# Shaping a nanobody against an alligator SCAN box protein

A lone tryptophan stands out in the site considered here, a patch of helices and a short loop on the SCAN box domain-containing protein of Alligator mississippiensis. Its broad ring offers a nonpolar surface in a site that also holds arginines, acidic residues and a glutamine. All structures and outcomes described here come from computation rather than experiment.

The target sequence is: MPKMMKDDDPEAYIEAFERHALRTGLPQDYWASQLGALVVGKVQAAYRAVPRDEARNYERVKQTILYRLEISPDHYRHLFRDRKGPDERRPWVLLQLLRDLLDK

The starting nanobody is: QVQLVESGGGLVQPGGRLRLSCAASGFTFNGALMQWYRQSPGTERELVAAIAIGNGLTDYGDSVKGRFTISRDNAKTTVYLEMNSLKPEDTATYYCSANAGIDQYWGRGTQVTVSS

This is the structural model for those sequences.
Amino acid sequence: MPKMMKDDDPEAYIEAFERHALRTGLPQDYWASQLGALVVGKVQAAYRAVPRDEARNYERVKQTILYRLEISPDHYRHLFRDRKGPDERRPWVLLQLLRDLLDK
Amino acid sequence: QVQLVESGGGLVQPGGRLRLSCAASGFTFNGALMQWYRQSPGTERELVAAIAIGNGLTDYGDSVKGRFTISRDNAKTTVYLEMNSLKPEDTATYYCSANAGIDQYWGRGTQVTVSS
Repeated sequence: MPKMMKDDDPEAYIEAFERHALRTGLPQDYWASQLGALVVGKVQAAYRAVPRDEARNYERVKQTILYRLEISPDHYRHLFRDRKGPDERRPWVLLQLLRDLLDK
Repeated sequence: QVQLVESGGGLVQPGGRLRLSCAASGFTFNGALMQWYRQSPGTERELVAAIAIGNGLTDYGDSVKGRFTISRDNAKTTVYLEMNSLKPEDTATYYCSANAGIDQYWGRGTQVTVSS
């Protein structure tokens, strides 16, 4: 998995990371630390802001990163609505379903 | 002691269906990354499907996408591979793999043969 570039879309990068982890067999307990080693810039800063007792929980790390980058549930909904045509199988549909978990 | 026990292989006609099971024990199942691989004689082992047990995310090899489904039953610590629309090129030994902690574990494999 290549290291994140400054101009990478964080949502797209995270999806590519998850696919890579699934295909390479990365144990789920290591997803948080491996993602943290690959991110840079403001995404890295968001990763470092995760409380130490939650830093091994990938879902909490992912939620914190997306939240601190000001990626809101409405932003996800807007992106989904602006995507035209039948590309429903793209992983970002899963991110739309997860937005309800971010309404805390 | 880690064990991965595959079952459900056999001989089936083209277009047929099979369900493989991988019963797992001896490691923390909920944190594992579970995979199915297959290998035909003279070829390299090929990833078929993967599932992250804790969050349920899945991915598939391109040649089986849309035909095969990986799933889990946490209460039974078991992973399944439902194989539909089977083709002769799906003939292989299918292996269950578990990645847990720093270790990778393999089952002994189960034979799937798709032939008229």

Numbering is sequential along each chain, not by an antibody scheme. The tryptophan is target Trp31, and binder Ala52 and Leu57 rest against it from CDR2, the second of the nanobody's three binding loops. Binder Leu33 and Ala50 cover target Leu22, while binder Asp59 forms salt bridges with target Arg19 and Arg23. Each step is compared with the baseline, the best design so far.

## Step 1: A32I + L57I

With A32I + L57I, predicted binding is much weaker. In the baseline, binder Ala32 in CDR1 only grazes target Gln28, while binder Leu57 lies against target Glu18 and Trp31. Isoleucine branches close to the backbone and may fit either place poorly, but the variant has no reliable modelled position in which to check this. The baseline stays.

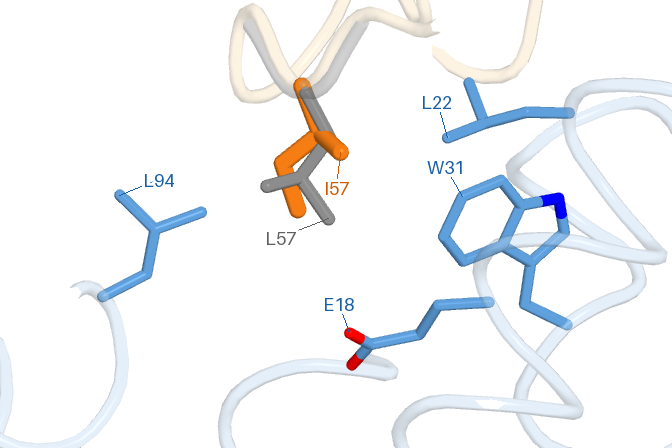
L57I is overlaid on the earlier complex near target Glu18, Leu22 and Trp31, with the old side chain gray, the new one orange and target residues blue. The close-ups each come from a single predicted structure, whose polar contacts are dashed; the text follows the consensus of the predictions, so the two can differ.

## Step 2: A32S + N55W + G101K

A32S + N55W + G101K weakens predicted binding sharply. Binder Asn55 in CDR2 normally hydrogen-bonds to target Glu59, and a bulky tryptophan may be unable to do the same. Binder Ala32 and Gly101, the latter in CDR3, make only glancing contacts beforehand. The variant cannot be placed with confidence, so the responsible mutation is unknown, and none is kept.

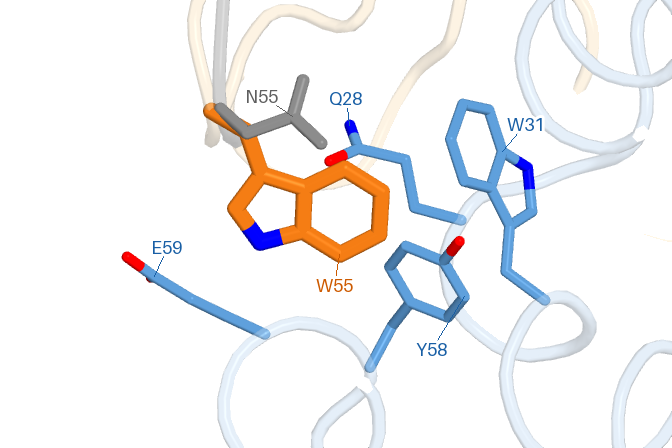
N55W is shown with target Gln28, Trp31, Tyr58 and Glu59.

## Step 3: G31N + L33V

G31N + L33V makes predicted binding stronger. Binder Asn31 in CDR1 keeps glycine's backbone-to-backbone hydrogen bond with target Gln28, adds hydrogen bonds to Gln28 and Asp29, and rests against Asp29. The backbones of binder Asn30 and Ala32 now bond to target Gln28 too. Binder Val33 still covers target Leu22 and Gly25 but no longer reaches Leu26.

The shorter valine may let the loop settle while the new amide supplies polar contacts, though their effects cannot be separated. Both mutations enter the baseline.

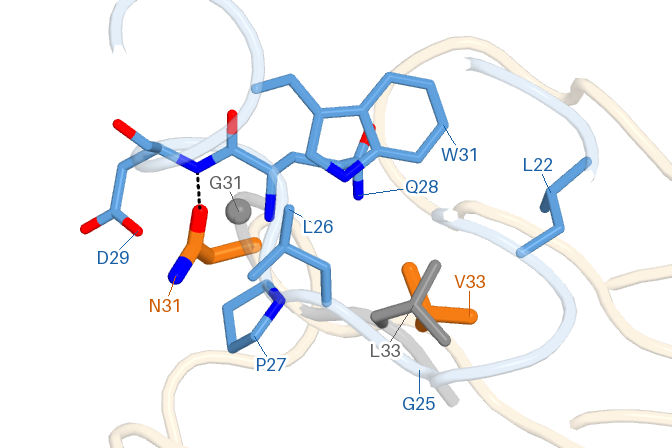
G31N and L33V appear beside target Leu22, Gly25, Leu26, Gln28 and Asp29.

## Step 4: Q35W + T58Y + D59E

After Q35W + T58Y + D59E, predicted binding is far weaker. Binder Gln35 hydrogen-bonds to the backbone of target Leu22 and Arg23, whereas tryptophan keeps the Leu22 bond and leans on Gly25. In CDR2, the Tyr58 backbone bonds to target Arg19, and binder Glu59 forms salt bridges with target Arg19 and Arg23.

These gains look attractive, but the nanobody shifts, and its Asn30 and Asn31 lose hydrogen bonds to target Gln28. Making room for larger side chains probably disturbs the rest of the interface. The baseline is unchanged.

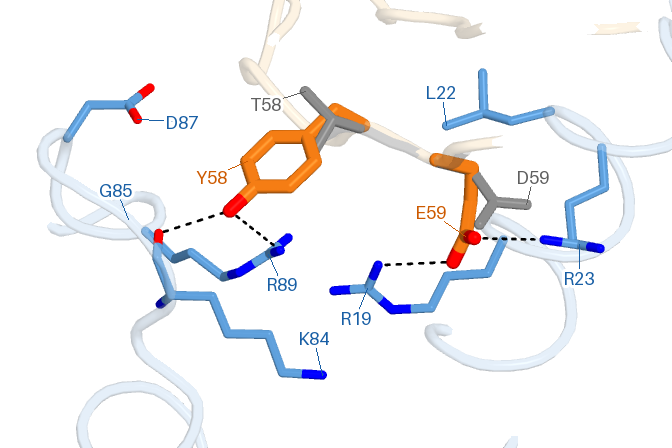
D59E and T58Y are shown near target Arg19, Leu22 and Arg23, with the old binder overlaid on the new arrangement.

## Step 5: Q35E + L57Y

Q35E + L57Y gives much weaker predicted binding and is dropped. No dependable complex emerges, so any explanation rests on the old contacts. Glutamate lacks the hydrogen bond donor that binder Gln35 can offer the target backbone, and tyrosine may be too large for leucine's place beside target Glu18 and Trp31.

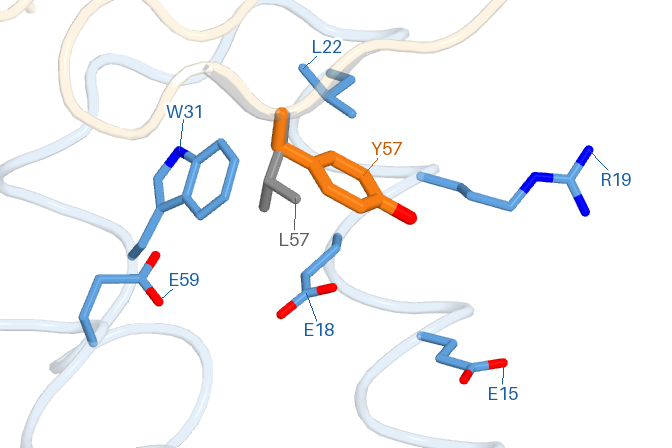
L57Y is overlaid on the earlier complex beside target Glu18, Arg19, Leu22 and Trp31.

## Step 6: A32V + G54S + Q104T

With A32V + G54S + Q104T, predicted binding is stronger. Binder Ser54 in CDR2 retains glycine's backbone hydrogen bond to target Gln28 and adds another through its hydroxyl, and the binder Ile53 backbone joins in. CDR1 gives up some bonds in exchange: positions 30 and 32 lose theirs to target Gln28, and Asn31 loses its side-chain bonds to the target backbone.

Binder position 104 makes no steady contact before or after. Serine is therefore a plausible contributor, though it is not tested alone. All three mutations are carried forward.

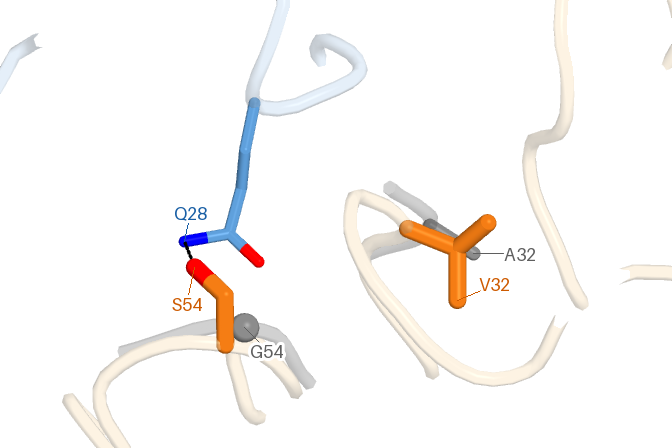
G54S and A32V are drawn with target Gln28.

## Step 7: G101W + I102D

G101W + I102D strengthens predicted binding. Where binder Gly101 only brushes target Pro27 and Tyr30, tryptophan lies against target Asp29 and makes a backbone hydrogen bond to Tyr30. Binder Val33 gains contact with target Trp31, and binder Asp59 with target Arg23, although binder Asn31 loses its hydrogen bond to target Asp29.

The large ring plausibly extends CDR3 over surface that glycine leaves uncovered. Binder position 102 has no lasting contact in either form, but could act indirectly. The pair joins the baseline.

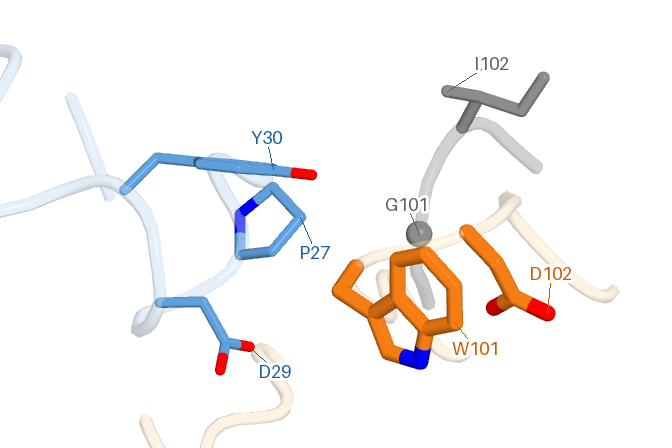
G101W and I102D appear with target Pro27, Asp29 and Tyr30.

## Step 8: V33L + A100I

V33L + A100I leaves predicted binding far weaker. Binder Leu33 touches target Leu22 and Gly25 but loses valine's contact with target Trp31, and binder Ile100 loses alanine's light touch on target Pro27. CDR3 gains some contacts, yet binder Asn31 and Gln35 lose hydrogen bonds to the backbone of target Gln28 and Arg23, respectively. The longer leucine may push CDR1 out of register. Neither mutation is kept.

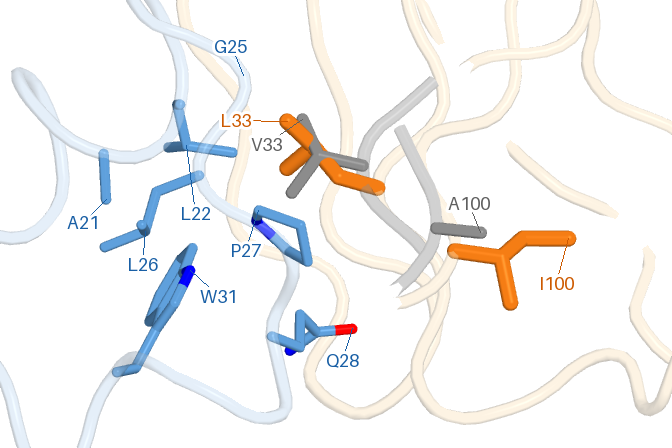
V33L and A100I are shown among target Leu22, Gly25, Pro27, Gln28 and Trp31.

## Step 9: A50P + A52P + I53L

For A50P + A52P + I53L, predicted binding is much weaker. In the baseline, binder Ala50 meets target Leu22, binder Ala52 meets target Gln28 and Trp31, and the binder Ile53 backbone bonds to Gln28. Proline restricts backbone angles and removes a hydrogen bond donor, so two of them could distort CDR2. The variant finds no convincing fit and is set aside.

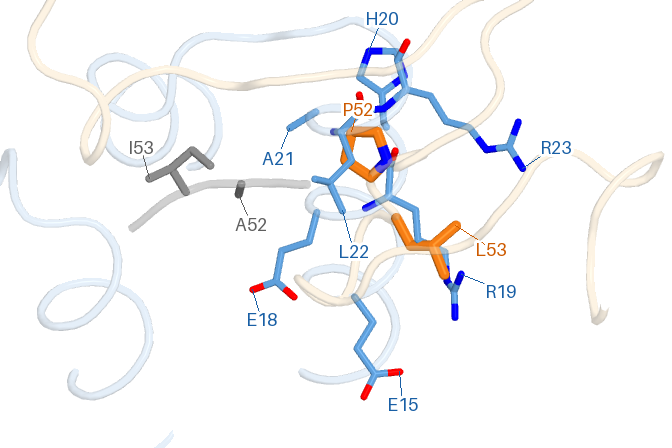
A52P and I53L are overlaid on the earlier complex, with target Glu18, Arg19, Leu22 and Arg23.

## Step 10: V32I + L57I

V32I + L57I weakens predicted binding. Binder position 32 still only grazes target Gln28, but binder Ile57 contacts target Leu22 in place of Glu18 and Trp31. Binder Asn31 regains its bond to target Asp29, while binder Asp59 and Trp101 lose packing against target Arg23 and Asp29. Leucine's more distant branch point seems better suited to reaching the target tryptophan. The baseline holds.

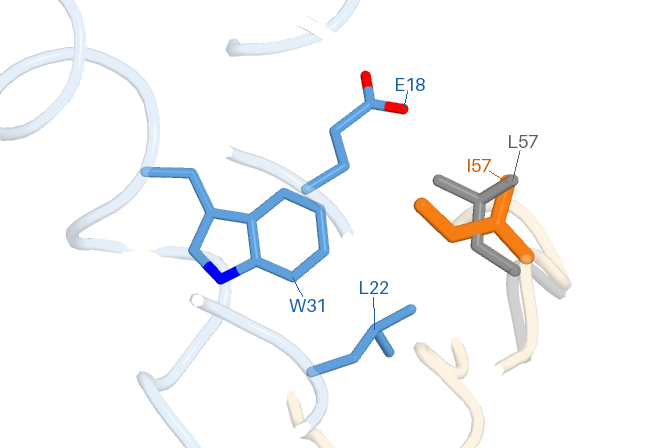
L57I is drawn with target Glu18, Leu22 and Trp31.

## Step 11: N31P + W101G

With N31P + W101G, predicted binding becomes far weaker, and the nanobody's placement is uncertain. Both replaced side chains rest on target Asp29 in the baseline. Earlier designs tolerate Gly101, so suspicion falls more on proline, which may bend the binder backbone away from its hydrogen bond with target Gln28. Both mutations are discarded.

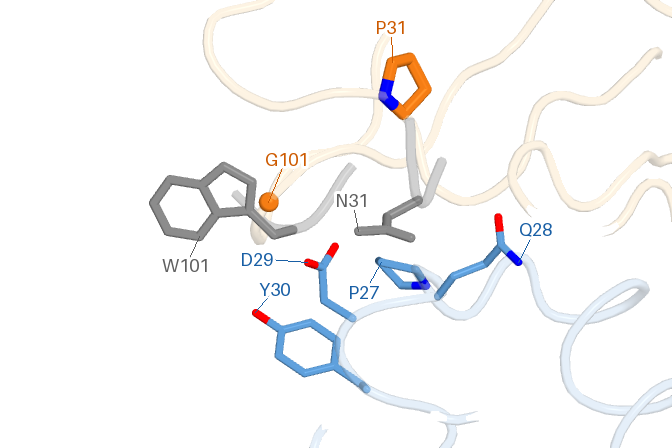
W101G and N31P are overlaid on the earlier complex near target Pro27, Gln28, Asp29 and Tyr30.

## Step 12: N31K + T58V

N31K + T58V yields weaker predicted binding. Binder Lys31 keeps the backbone bond with target Gln28 and the contact with Asp29, but no longer nestles against Gln28. Despite the opposite charges, no salt bridge to Asp29 appears. Binder position 58 skims target Leu22 either way, so the poorer fit at 31 is the more visible explanation. The baseline stays.

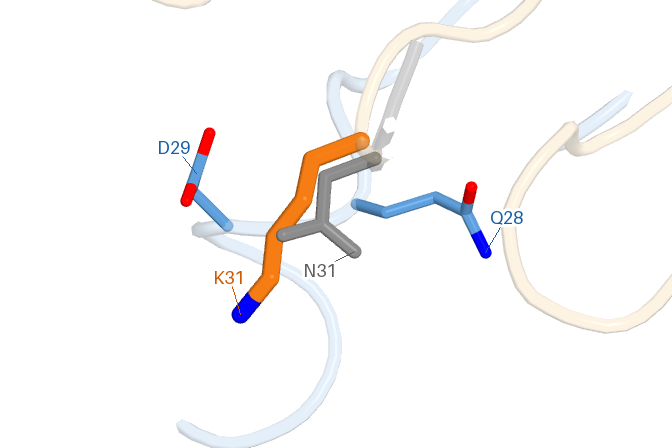
N31K appears beside target Gln28 and Asp29.

## Step 13: V33L + A50F + L57Y

V33L + A50F + L57Y makes predicted binding much weaker. Each mutation enlarges a side chain facing the nonpolar patch around target Leu22 and Trp31. Crowding is a reasonable guess, since a hydrophobic residue helps only where there is room, but no trustworthy complex is available to confirm it. None is retained.

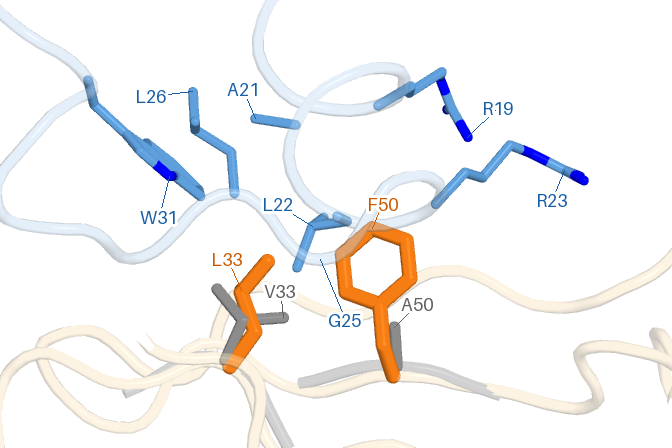
V33L and A50F are overlaid on the earlier complex among target Leu22, Arg23, Gly25 and Trp31.

## Step 14: N31P + S54G + L57R

After N31P + S54G + L57R, predicted binding is far weaker, with no well-defined placement. Proline again constrains CDR1 beside target Gln28, glycine removes the hydroxyl that bonds to that residue, and arginine puts a long, charged chain where leucine meets target Glu18 and Trp31. Any attraction to Glu18 is apparently insufficient to compensate. The baseline is unchanged.

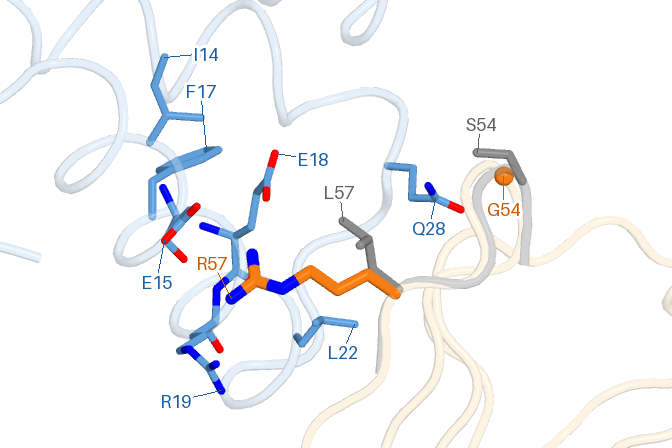
L57R and S54G are overlaid on the earlier complex with target Glu15, Glu18, Leu22 and Gln28.

## Step 15: N31L + V33N

N31L + V33N greatly weakens predicted binding and is rejected. The pair reverses the chemistry of this part of CDR1, putting a nonpolar residue by target Gln28 and Asp29 and a polar one by target Leu22 and Trp31. That mismatch is a likely cause, although the new contacts cannot be modelled reliably.

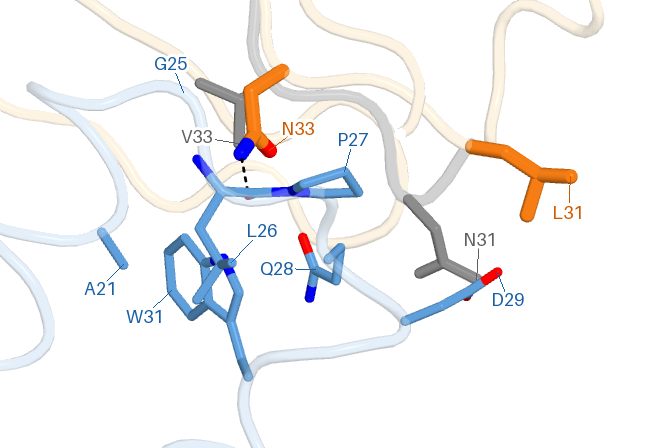
V33N and N31L are shown with target Gly25, Gln28, Asp29 and Trp31.

## Step 16: N31R + V33Y

For N31R + V33Y, predicted binding is much weaker. Binder Val33 fits among target Leu22, Gly25 and Trp31, where a tyrosine ring may not, and arginine is much longer than the asparagine beside target Gln28 and Asp29. With no credible bound arrangement, the effects cannot be told apart. The baseline stands.

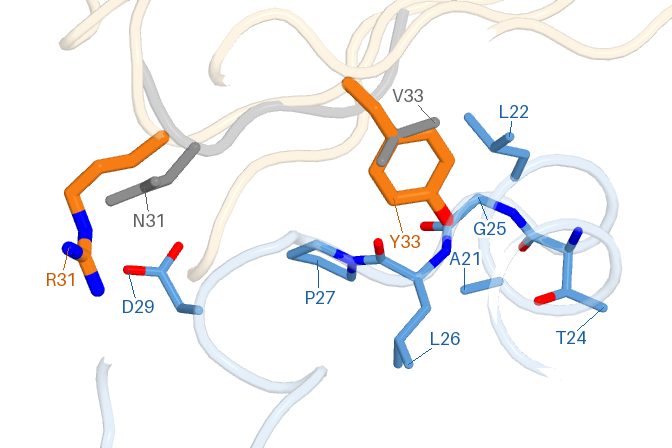
V33Y and N31R are overlaid on the earlier complex near target Leu22, Gly25, Leu26 and Asp29.

## Step 17: V32T + I53K

V32T + I53K results in far weaker predicted binding, and the variant cannot be positioned reliably. The old contacts do not explain so large a loss: binder Val32 hardly meets target Gln28, and binder Ile53 bonds to it through backbone atoms that lysine also has. These nonpolar side chains may support the loops themselves. Both original residues stay.

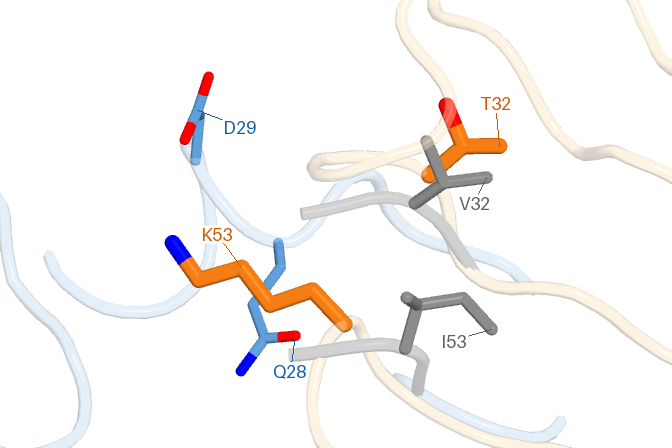
I53K and V32T appear with target Gln28 and Asp29.

## Step 18: T58S + A100I

With T58S + A100I, predicted binding is weaker. Binder Ser58 skims target Leu22 as threonine does, and binder Ile100 again has no steady contact. Binder Asn31 and Leu57 gain contacts, but binder Trp101 loses its hold on target Asp29 and Tyr30, and binder Asp59 its packing against target Arg23. The effect therefore seems to pass through neighbouring residues. Neither mutation is adopted.

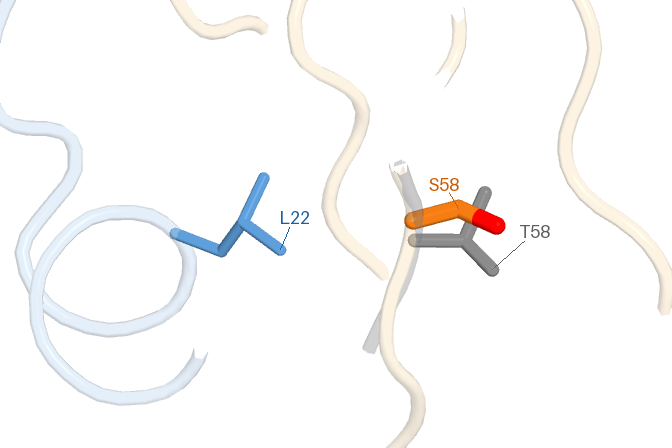
T58S is drawn beside target Leu22.

## Step 19: N31S + I51V

N31S + I51V gives weaker predicted binding. Binder Ser31 preserves the backbone bond with target Gln28 but loses asparagine's packing against Gln28 and Asp29, and binder Trp101 also slips off Asp29. Binder position 51 remains at the fringe of target Leu22. Serine may simply be too short to fill asparagine's space. The baseline is retained.

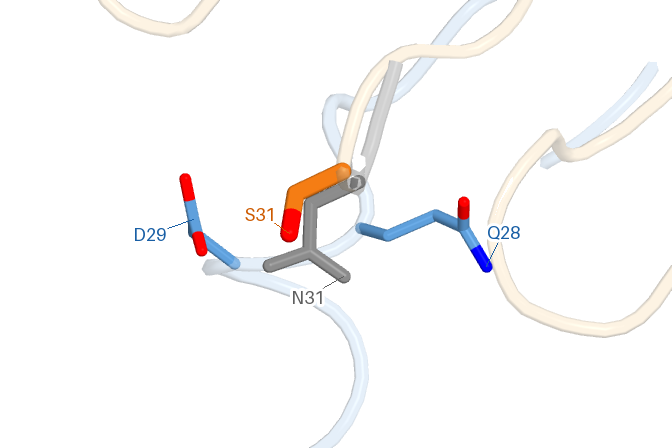
N31S is shown next to target Gln28 and Asp29.

## The final design and what the target wants

The best design is the baseline from step 7, carrying G31N + A32V + L33V + G54S + G101W + I102D + Q104T. Its predicted binding is much stronger than that of the starting nanobody, and its interface is modelled with confidence.

Its sequence is: QVQLVESGGGLVQPGGRLRLSCAASGFTFNNVVMQWYRQSPGTERELVAAIAISNGLTDYGDSVKGRFTISRDNAKTTVYLEMNSLKPEDTATYYCSANAWDDTYWGRGTQVTVSS

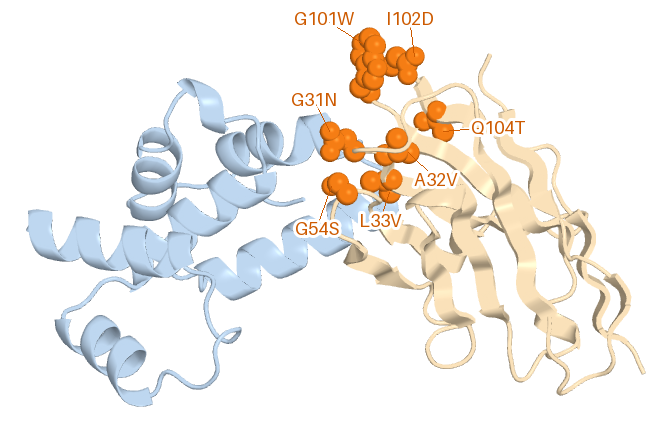
The whole final complex shows the target in pale blue and the binder in pale orange, with side chains that differ from the start as orange spheres.

Because mutations always come in groups here, preferences at single positions are inferences. Around target Gln28 and Asp29, the predictions favor compact polar side chains and an undisturbed backbone: binder Asn31 and Ser54, helped by the backbone of Ile53. A large aromatic residue suits binder position 101, where tryptophan engages target Asp29 and Tyr30.

Over target Leu22 and Trp31, the predictions favor modest nonpolar side chains, namely binder Val33, Ala50, Ala52 and Leu57. Polar contacts surround this patch. Binder Gln35 bonds to the target backbone, binder Asn55 bonds to target Glu59, binder Asp59 pairs with target Arg19 and Arg23, and framework Asp62 also pairs with Arg23.

Predicted binding is weaker in variants that enlarge binder positions 33, 35, 50 or 55, replace Asn31 or Leu57, put proline into CDR1 or CDR2, make positions 32 and 53 polar together, or place isoleucine at 100. Overall, the predictions favor a close, uncrowded fit over the nonpolar patch, with hydrogen bonds gathered around target Gln28 and acidic side chains facing the arginines.